Scientist: The target is a DUF1772-domain-containing protein from Morchella, possibly just one domain of it: MASENALSYAKAIGIFTAGIAAGTNFSTSFLVMPAILHPRTTPPKDLHAQWKHLYDHGKFTLPPLSIVAGAAFSYVAYHDESLRVPYGIAAVSTLGIVPFTLVGMKANLGALLEQRVWGDVDKGRLRELLRRWSGLNWYRAIMLMVGFGTALVN

The starting antibody Fv, with heavy chain (HC) and light chain (LC) each numbered sequentially, is: VH: EVQLVESGGGLVQPGGSLRLSCAASGFTISDFSIHWVRQAPGKGLEWVARIHLNLKVRRYADSVKGRFTISADTSKNTAYLQMNSLRAEDTAVYYCARFYGYSFLIPSDEDYWGQGTLVTVSS VL: DIQMTQSPSSLSASVGDRVTITCRASQDISYDDKNYLAWYQQKPGKAPKLLIYWADKLQSGVPSRFSGSGSGTDFTLTISSLQPEDFATYYCQQYYGPYDTFGQGTKVEIK

Folding the sequences together gives this model.
Amino acid sequence: MASENALSYAKAIGIFTAGIAAGTNFSTSFLVMPAILHPRTTPPKDLHAQWKHLYDHGKFTLPPLSIVAGAAFSYVAYHDESLRVPYGIAAVSTLGIVPFTLVGMKANLGALLEQRVWGDVDKGRLRELLRRWSGLNWYRAIMLMVGFGTALVN
Amino acid sequence: EVQLVESGGGLVQPGGSLRLSCAASGFTISDFSIHWVRQAPGKGLEWVARIHLNLKVRRYADSVKGRFTISADTSKNTAYLQMNSLRAEDTAVYYCARFYGYSFLIPSDEDYWGQGTLVTVSS
Amino acid sequence: DIQMTQSPSSLSASVGDRVTITCRASQDISYDDKNYLAWYQQKPGKAPKLLIYWADKLQSGVPSRFSGSGSGTDFTLTISSLQPEDFATYYCQQYYGPYDTFGQGTKVEIK
Repeated sequence: MASENALSYAKAIGIFTAGIAAGTNFSTSFLVMPAILHPRTTPPKDLHAQWKHLYDHGKFTLPPLSIVAGAAFSYVAYHDESLRVPYGIAAVSTLGIVPFTLVGMKANLGALLEQRVWGDVDKGRLRELLRRWSGLNWYRAIMLMVGFGTALVN
Repeated sequence: EVQLVESGGGLVQPGGSLRLSCAASGFTISDFSIHWVRQAPGKGLEWVARIHLNLKVRRYADSVKGRFTISADTSKNTAYLQMNSLRAEDTAVYYCARFYGYSFLIPSDEDYWGQGTLVTVSS
Repeated sequence: DIQMTQSPSSLSASVGDRVTITCRASQDISYDDKNYLAWYQQKPGKAPKLLIYWADKLQSGVPSRFSGSGSGTDFTLTISSLQPEDFATYYCQQYYGPYDTFGQGTKVEIK
């Protein structure tokens, strides 16, 4: 059986990392993407480069945070029967962003990661791809917020 | 594994038509740019056309614009090059290729080329 | 269109020699700290093979004697110690613009 201290640390680590992941993802779609897209005169190369920079930093930071949070929530769900359901929900919701990204965002990310998309499509189409990405990212943000919130209140 | 296999080459008279096929396996053709590159006997590489279905991009070299049409069929995972109004200078080995590029979920990229199919335009 | 000019058109060298091939683009092909240039090797009767991408990144499985350098408009492929299997024609390619273009090629012959 896990110690009381181990369960307390797992909850704290899971909630803390999930909160960072949820807040970062929420801010990406709510604040950052609208700010990038607001100026209508941004050259396509620069528009894409701003998104690519955000994407590259996000892909190196958010999966590790989500894995840590998901593992911590899973540990609590496995070792504490009274919290099994809420922390199981939290783990599934947090880790679920991985299959959502791999399947649900595949076509959009494939297009946006094409090496010269900023030159291959017109500015209107590029902006549509970016708005679509932001919309799909809202789903990931909601999943992380569910994971964080469920763990926090229990 | 990724493979590209060309077919449809042959002998054709000037003014004739020919359709080349590029059957892809190991990846979904609509997710990548597919290129046609040709090489006349004893000459260098000349880029001919490119398609990216998901981006709705079709591009042609000036030497073939208006005569060649690139297309793809996702149900067969195959790209096509329809060549009309063929000229003697179109005689070449035609390669289909997927060039190096970042791809979703692939941390390092390689180029992939078919073996080529010979098109000869001669009386 | 972006024209790619290679030089020399051919060269002869001995095994062990350092070989340098240059490629010049008619305009700057860099953006966001990346140079949109690749180097290909082609042996007779075979399809081209990628050696270098982003001007200086060595493709997996390519011997370390190959290296690329340069930026903007001027690029160089270097073979530090020529081997018998390096007899081939080498092409540069730009993928910056909407239309791809290749250099004319450089034939490397072993003396």

How does it sit?

Colleague: Every structure and verdict on binding here is computed, not measured. The Fv surrounds the target's E114 to R116 loop and adjoining helices. HC S33 hydrogen-bonds to target E114, while LC W54 and Y95 lie against target Q115. Salt bridges join LC D100 to target R116, HC R50 to target D120, and HC D31 to target K106. HC F104 covers a largely hydrophobic patch: target T101, L102, L109 and L113.

Scientist: What happens with G to V at HC position 101, plus Y to T at LC position 31?

Colleague: That mutant ranks far lower, with no reliable placement on the target. HC G101 only grazes target Q115, while LC Y31 rests on target K45 and A49 and hydrogen-bonds to the K45 backbone. Valine may constrain the loop, or threonine may lack reach; the pair can't be separated.

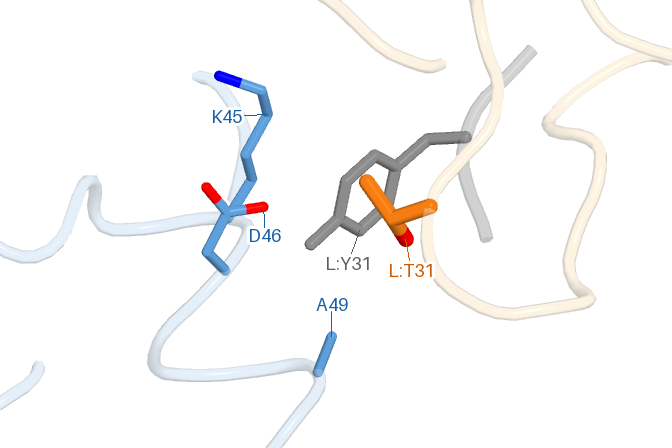
Y to T at LC position 31 near target K45, D46 and A49, with the old side chain gray, the new one orange and target residues blue. The close-ups each come from a single predicted structure, whose polar contacts are dashed; only those that persist from model to model count as bonds in the text.

Scientist: And L to I at HC position 55?

Colleague: It is predicted to be neutral. Leucine contacts target A111, E114, V117 and V121. In a shifted pose, isoleucine keeps A111, reaches target L129 and makes a backbone hydrogen bond with target R125. HC R50 loses its salt bridge to target D120 as HC R59 gains one to target D122. The changes seem to cancel, and the starting design remains the incumbent, the best so far.

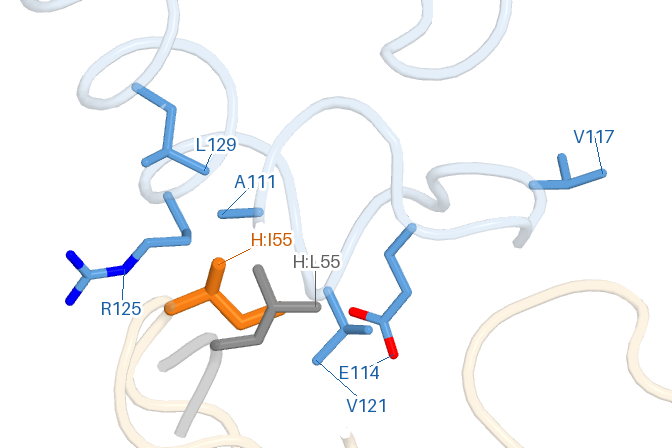
L to I at HC position 55, with target A111, E114, V117, V121, R125 and L129.

Scientist: What about F to V at HC position 104, with Y to G at LC position 96?

Colleague: The pair is predicted to be strongly deleterious, and the binding mode becomes uncertain. HC F104 covers the leucine patch; LC Y96 hydrogen-bonds to target K45 and leans on target W118. Two rings disappear together, so neither can be blamed individually.

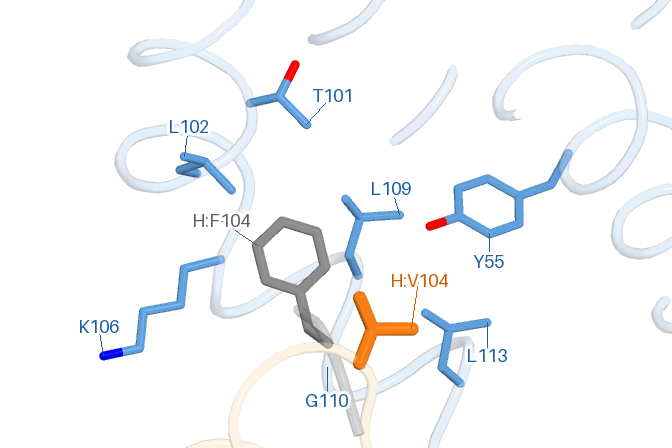
F to V at HC position 104, with target residues including L102, L109 and L113.

Scientist: Suppose we take Y to A at LC position 36?

Colleague: This ranks higher and becomes the incumbent. Tyrosine lies against target W118, whereas alanine makes no lasting contact. LC D32 now meets target A49 and hydrogen-bonds to target H53, though HC L55 loses target V117 and V121. Removing the ring may let the LC loop settle differently, but the contacts don't clearly explain the gain.

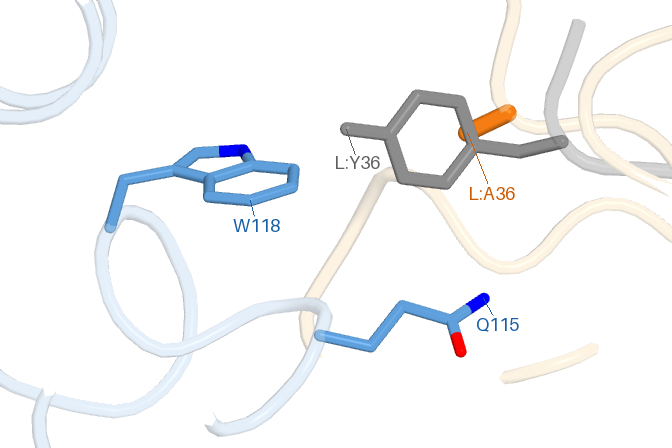
Y to A at LC position 36, with target Q115 and W118.

Scientist: How about R to S at HC position 59 and Y to F at LC position 95?

Colleague: The mutant falls far below the incumbent and has no dependable pose. In the incumbent, HC R59 hydrogen-bonds to the target D120 backbone, and LC Y95 contacts target Q115. Serine is probably too short for that bond, and phenylalanine lacks the hydroxyl. Either could matter.

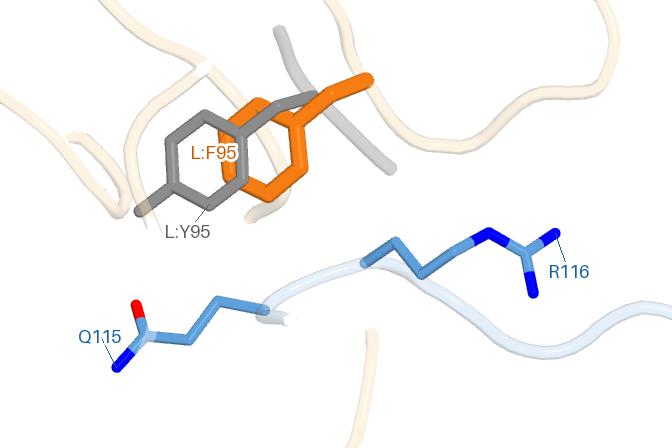
Y to F at LC position 95, with target Q115 and R116.

Scientist: And Y to F at LC position 31, alongside P to Y at LC position 98?

Colleague: These replacements rank much lower, leaving the docking unresolved. LC Y31 now sits among target K45, H48, A49 and W118, hydrogen-bonding to H48, while LC P98 just brushes target G119 and D120. Losing a hydroxyl or a loop-shaping proline could each be costly.

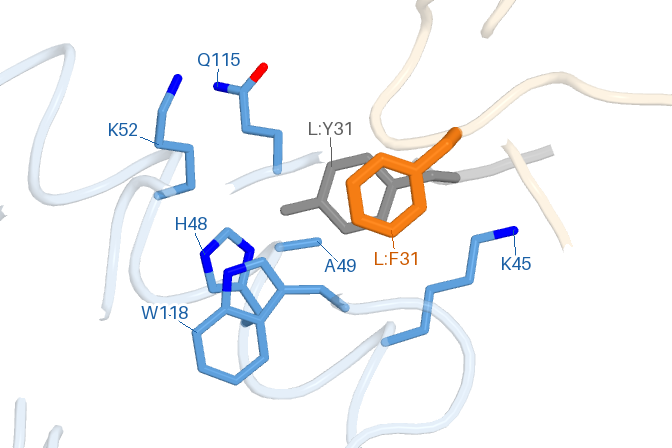
Y to F at LC position 31, with target residues including K45, H48, A49 and W118.

Scientist: What does Y to R at LC position 31 do alone?

Colleague: It is predicted to be deleterious. Of tyrosine's partners, arginine retains only target W118. The hydrogen bonds from LC D32 to target H53 and HC S33 to target E114 also go, despite new HC contacts elsewhere. A flexible cation plausibly suits this lysine-bearing helix less well than a ring with a hydroxyl.

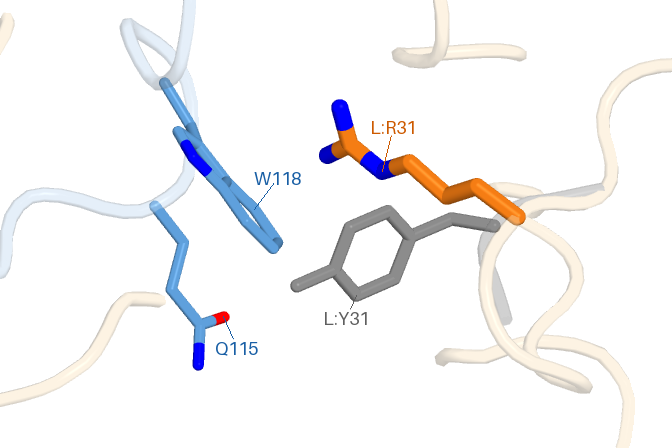
Y to R at LC position 31, with the old binder overlaid on the new pose, near target Q115 and W118.

Scientist: What of Y to N at HC position 100?

Colleague: It ranks far lower, with no trustworthy arrangement of the complex. Tyrosine makes only glancing contact with target Q115, so direct contacts don't account for this. Perhaps the ring supports the shape of CDR-H3.

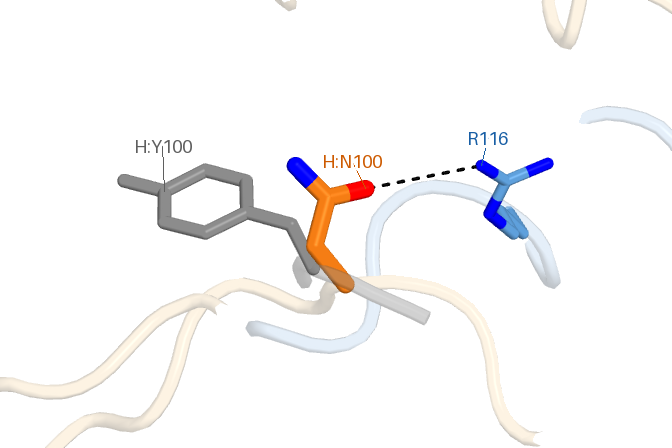
Y to N at HC position 100, with target R116.

Scientist: And R to F at HC position 59?

Colleague: The prediction is strongly deleterious, again without a credible pose. Phenylalanine's side chain can't supply arginine's hydrogen bond to the target D120 backbone. A need for a long donor here would also fit the earlier serine mutant.

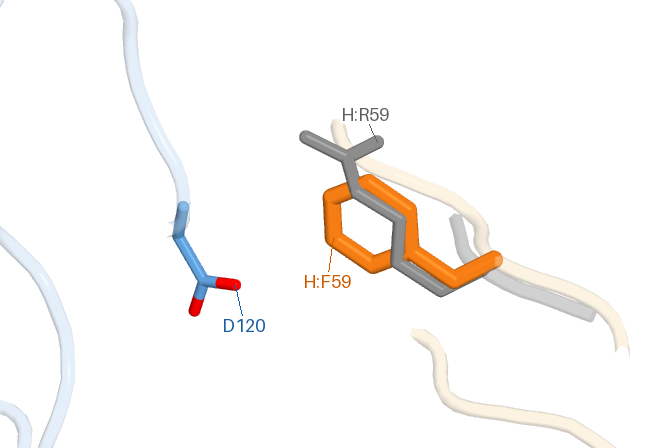
R to F at HC position 59, with the mutant overlaid on the earlier pose, beside target D120.

Scientist: What about H to N at HC position 52, with A to Y at LC position 36?

Colleague: This is predicted to be beneficial, and both are carried forward. Asparagine keeps histidine's hydrogen bond to target E114 without its packing. The restored tyrosine, unlike alanine, contacts target R116 and V117. The pose shifts, and HC R50 switches its salt bridge from target D120 to E114. This new incumbent differs from the start only by HC N52, suggesting that a smaller polar group fits better beside E114, and that alanine at LC position 36 isn't required.

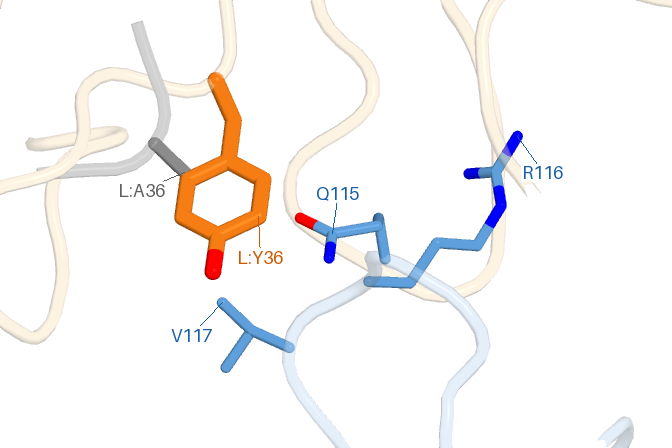
A to Y at LC position 36, with target Q115, R116 and V117.

Scientist: How does Y to W at LC position 96 fare?

Colleague: It drops far down the ranking, and no convincing complex emerges. In the incumbent, tyrosine lies against target V117, and their backbones hydrogen-bond. The larger indole may not fit such a close approach.

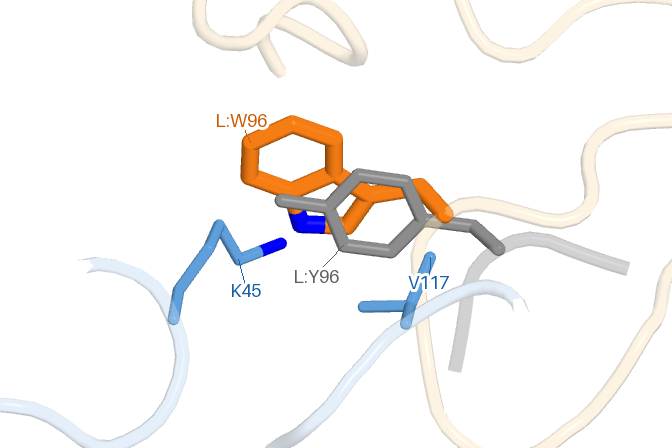
Y to W at LC position 96, with target K45 and V117.

Scientist: And L to I at HC position 105, with Y to V at LC position 95?

Colleague: Together they rank much lower. Leucine contacts target L102, but isoleucine finds no stable partner. Valine makes a backbone hydrogen bond with target R116, where tyrosine only skims Q115 and R116. The pose moves, and HC R50 returns from target E114 to D120. Lost hydrophobic packing may contribute, but neither replacement is isolated.

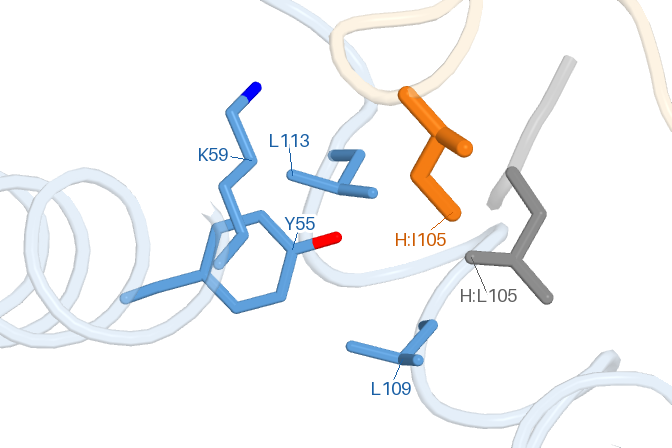
L to I at HC position 105, with the old binder overlaid on the new pose, near target Y55, K59, L109 and L113.

Scientist: What happens with N to R at HC position 54 and D to Y at HC position 109?

Colleague: The mutant ranks higher and takes over as incumbent. Asparagine contacts target A107 and A111, with a backbone hydrogen bond to target R125. Arginine lies along target G110, A111 and E114, forming a salt bridge with E114. The pose shifts: HC R50 trades target E114 for D120, and HC D31 loses its bridge to target K106. Neither residue at HC position 109 holds a target contact. The arginine's charge pairing is an appealing explanation, but an indirect effect of the tyrosine remains possible.

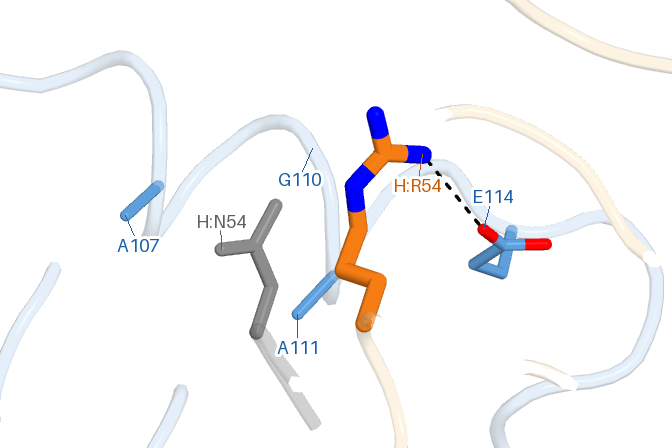
N to R at HC position 54, with target A107, G110, A111 and E114.

Scientist: How about N to Y at HC position 52 and W to N at LC position 54?

Colleague: They are predicted to be highly deleterious, with the pose left in doubt. HC N52 hydrogen-bonds to target E114, and LC W54 lies against target Q115. Tyrosine may crowd the first site, or asparagine may leave the second underfilled.

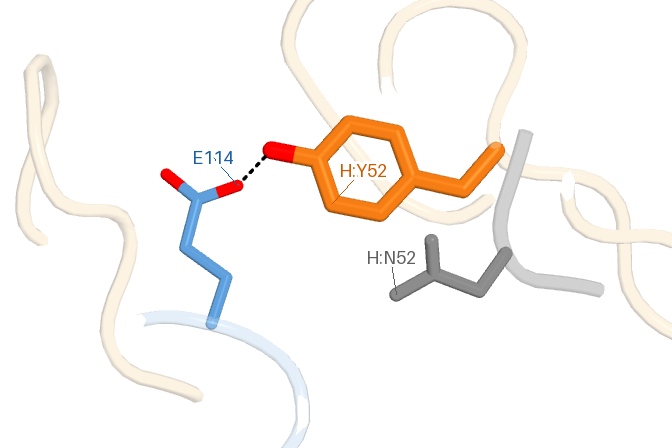
N to Y at HC position 52, with target E114.

Scientist: And F to R at HC position 104?

Colleague: It ranks about level, so the incumbent stays. Phenylalanine contacts target L102, K106 and L109; arginine scarcely reaches L102. HC L105 gains target T101 and LC Y95 gains target Q115, which may compensate. The ring appears dispensable in this background.

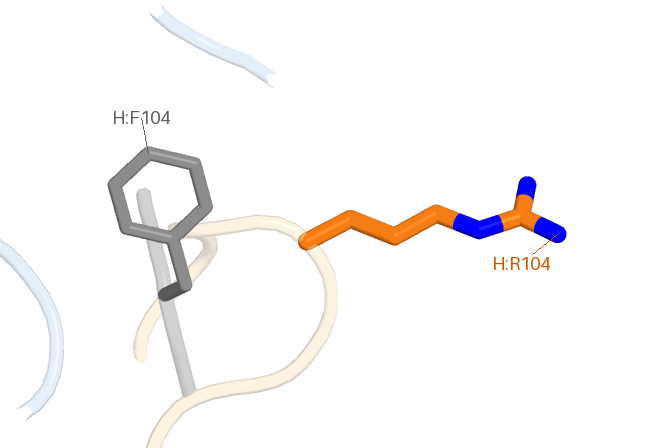
F to R at HC position 104, with the old binder overlaid on the new pose and no target residue near enough to draw.

Scientist: Which design is best overall?

Colleague: The one carrying HC N52, R54 and Y109, with the original LC: VH: EVQLVESGGGLVQPGGSLRLSCAASGFTISDFSIHWVRQAPGKGLEWVARINLRLKVRRYADSVKGRFTISADTSKNTAYLQMNSLRAEDTAVYYCARFYGYSFLIPSYEDYWGQGTLVTVSS VL: DIQMTQSPSSLSASVGDRVTITCRASQDISYDDKNYLAWYQQKPGKAPKLLIYWADKLQSGVPSRFSGSGSGTDFTLTISSLQPEDFATYYCQQYYGPYDTFGQGTKVEIK

It ranks far higher than the start, and its predicted interface is moderately confident.

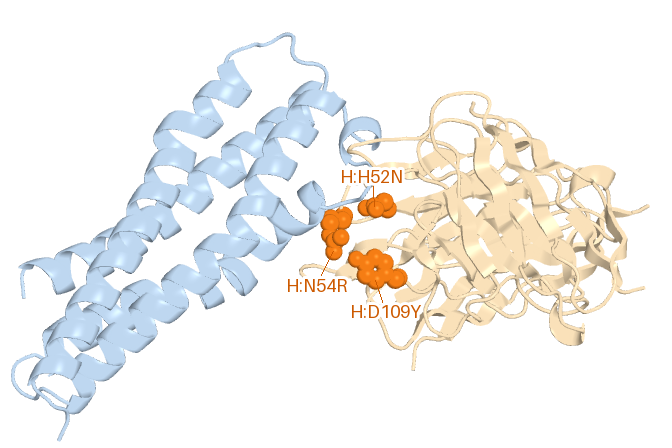
The final complex, with the target pale blue, the binder pale orange and side chains differing from the start as orange spheres.

Scientist: So what does this target want from a binder?

Colleague: The predictions favor surrounding target E114 to D120 with complementary groups. Target E114 takes a compact hydrogen-bonding partner at HC position 52 and, probably, a cation at HC position 54. HC R50 pairs with target D120, HC R59 reaches that residue's backbone, and LC D100 pairs with target R116. Aromatics, including HC Y100 and LC W54, flank target Q115, while LC Y31 and Y96 meet target K45 and W118.

There is latitude for leucine or isoleucine at HC position 55, and some at HC position 104 and LC position 36. The predictions argue against phenylalanine at HC position 59, asparagine at HC position 100, arginine at LC position 31 and tryptophan at LC position 96. They also caution against treating a residue as expendable just because it makes little contact.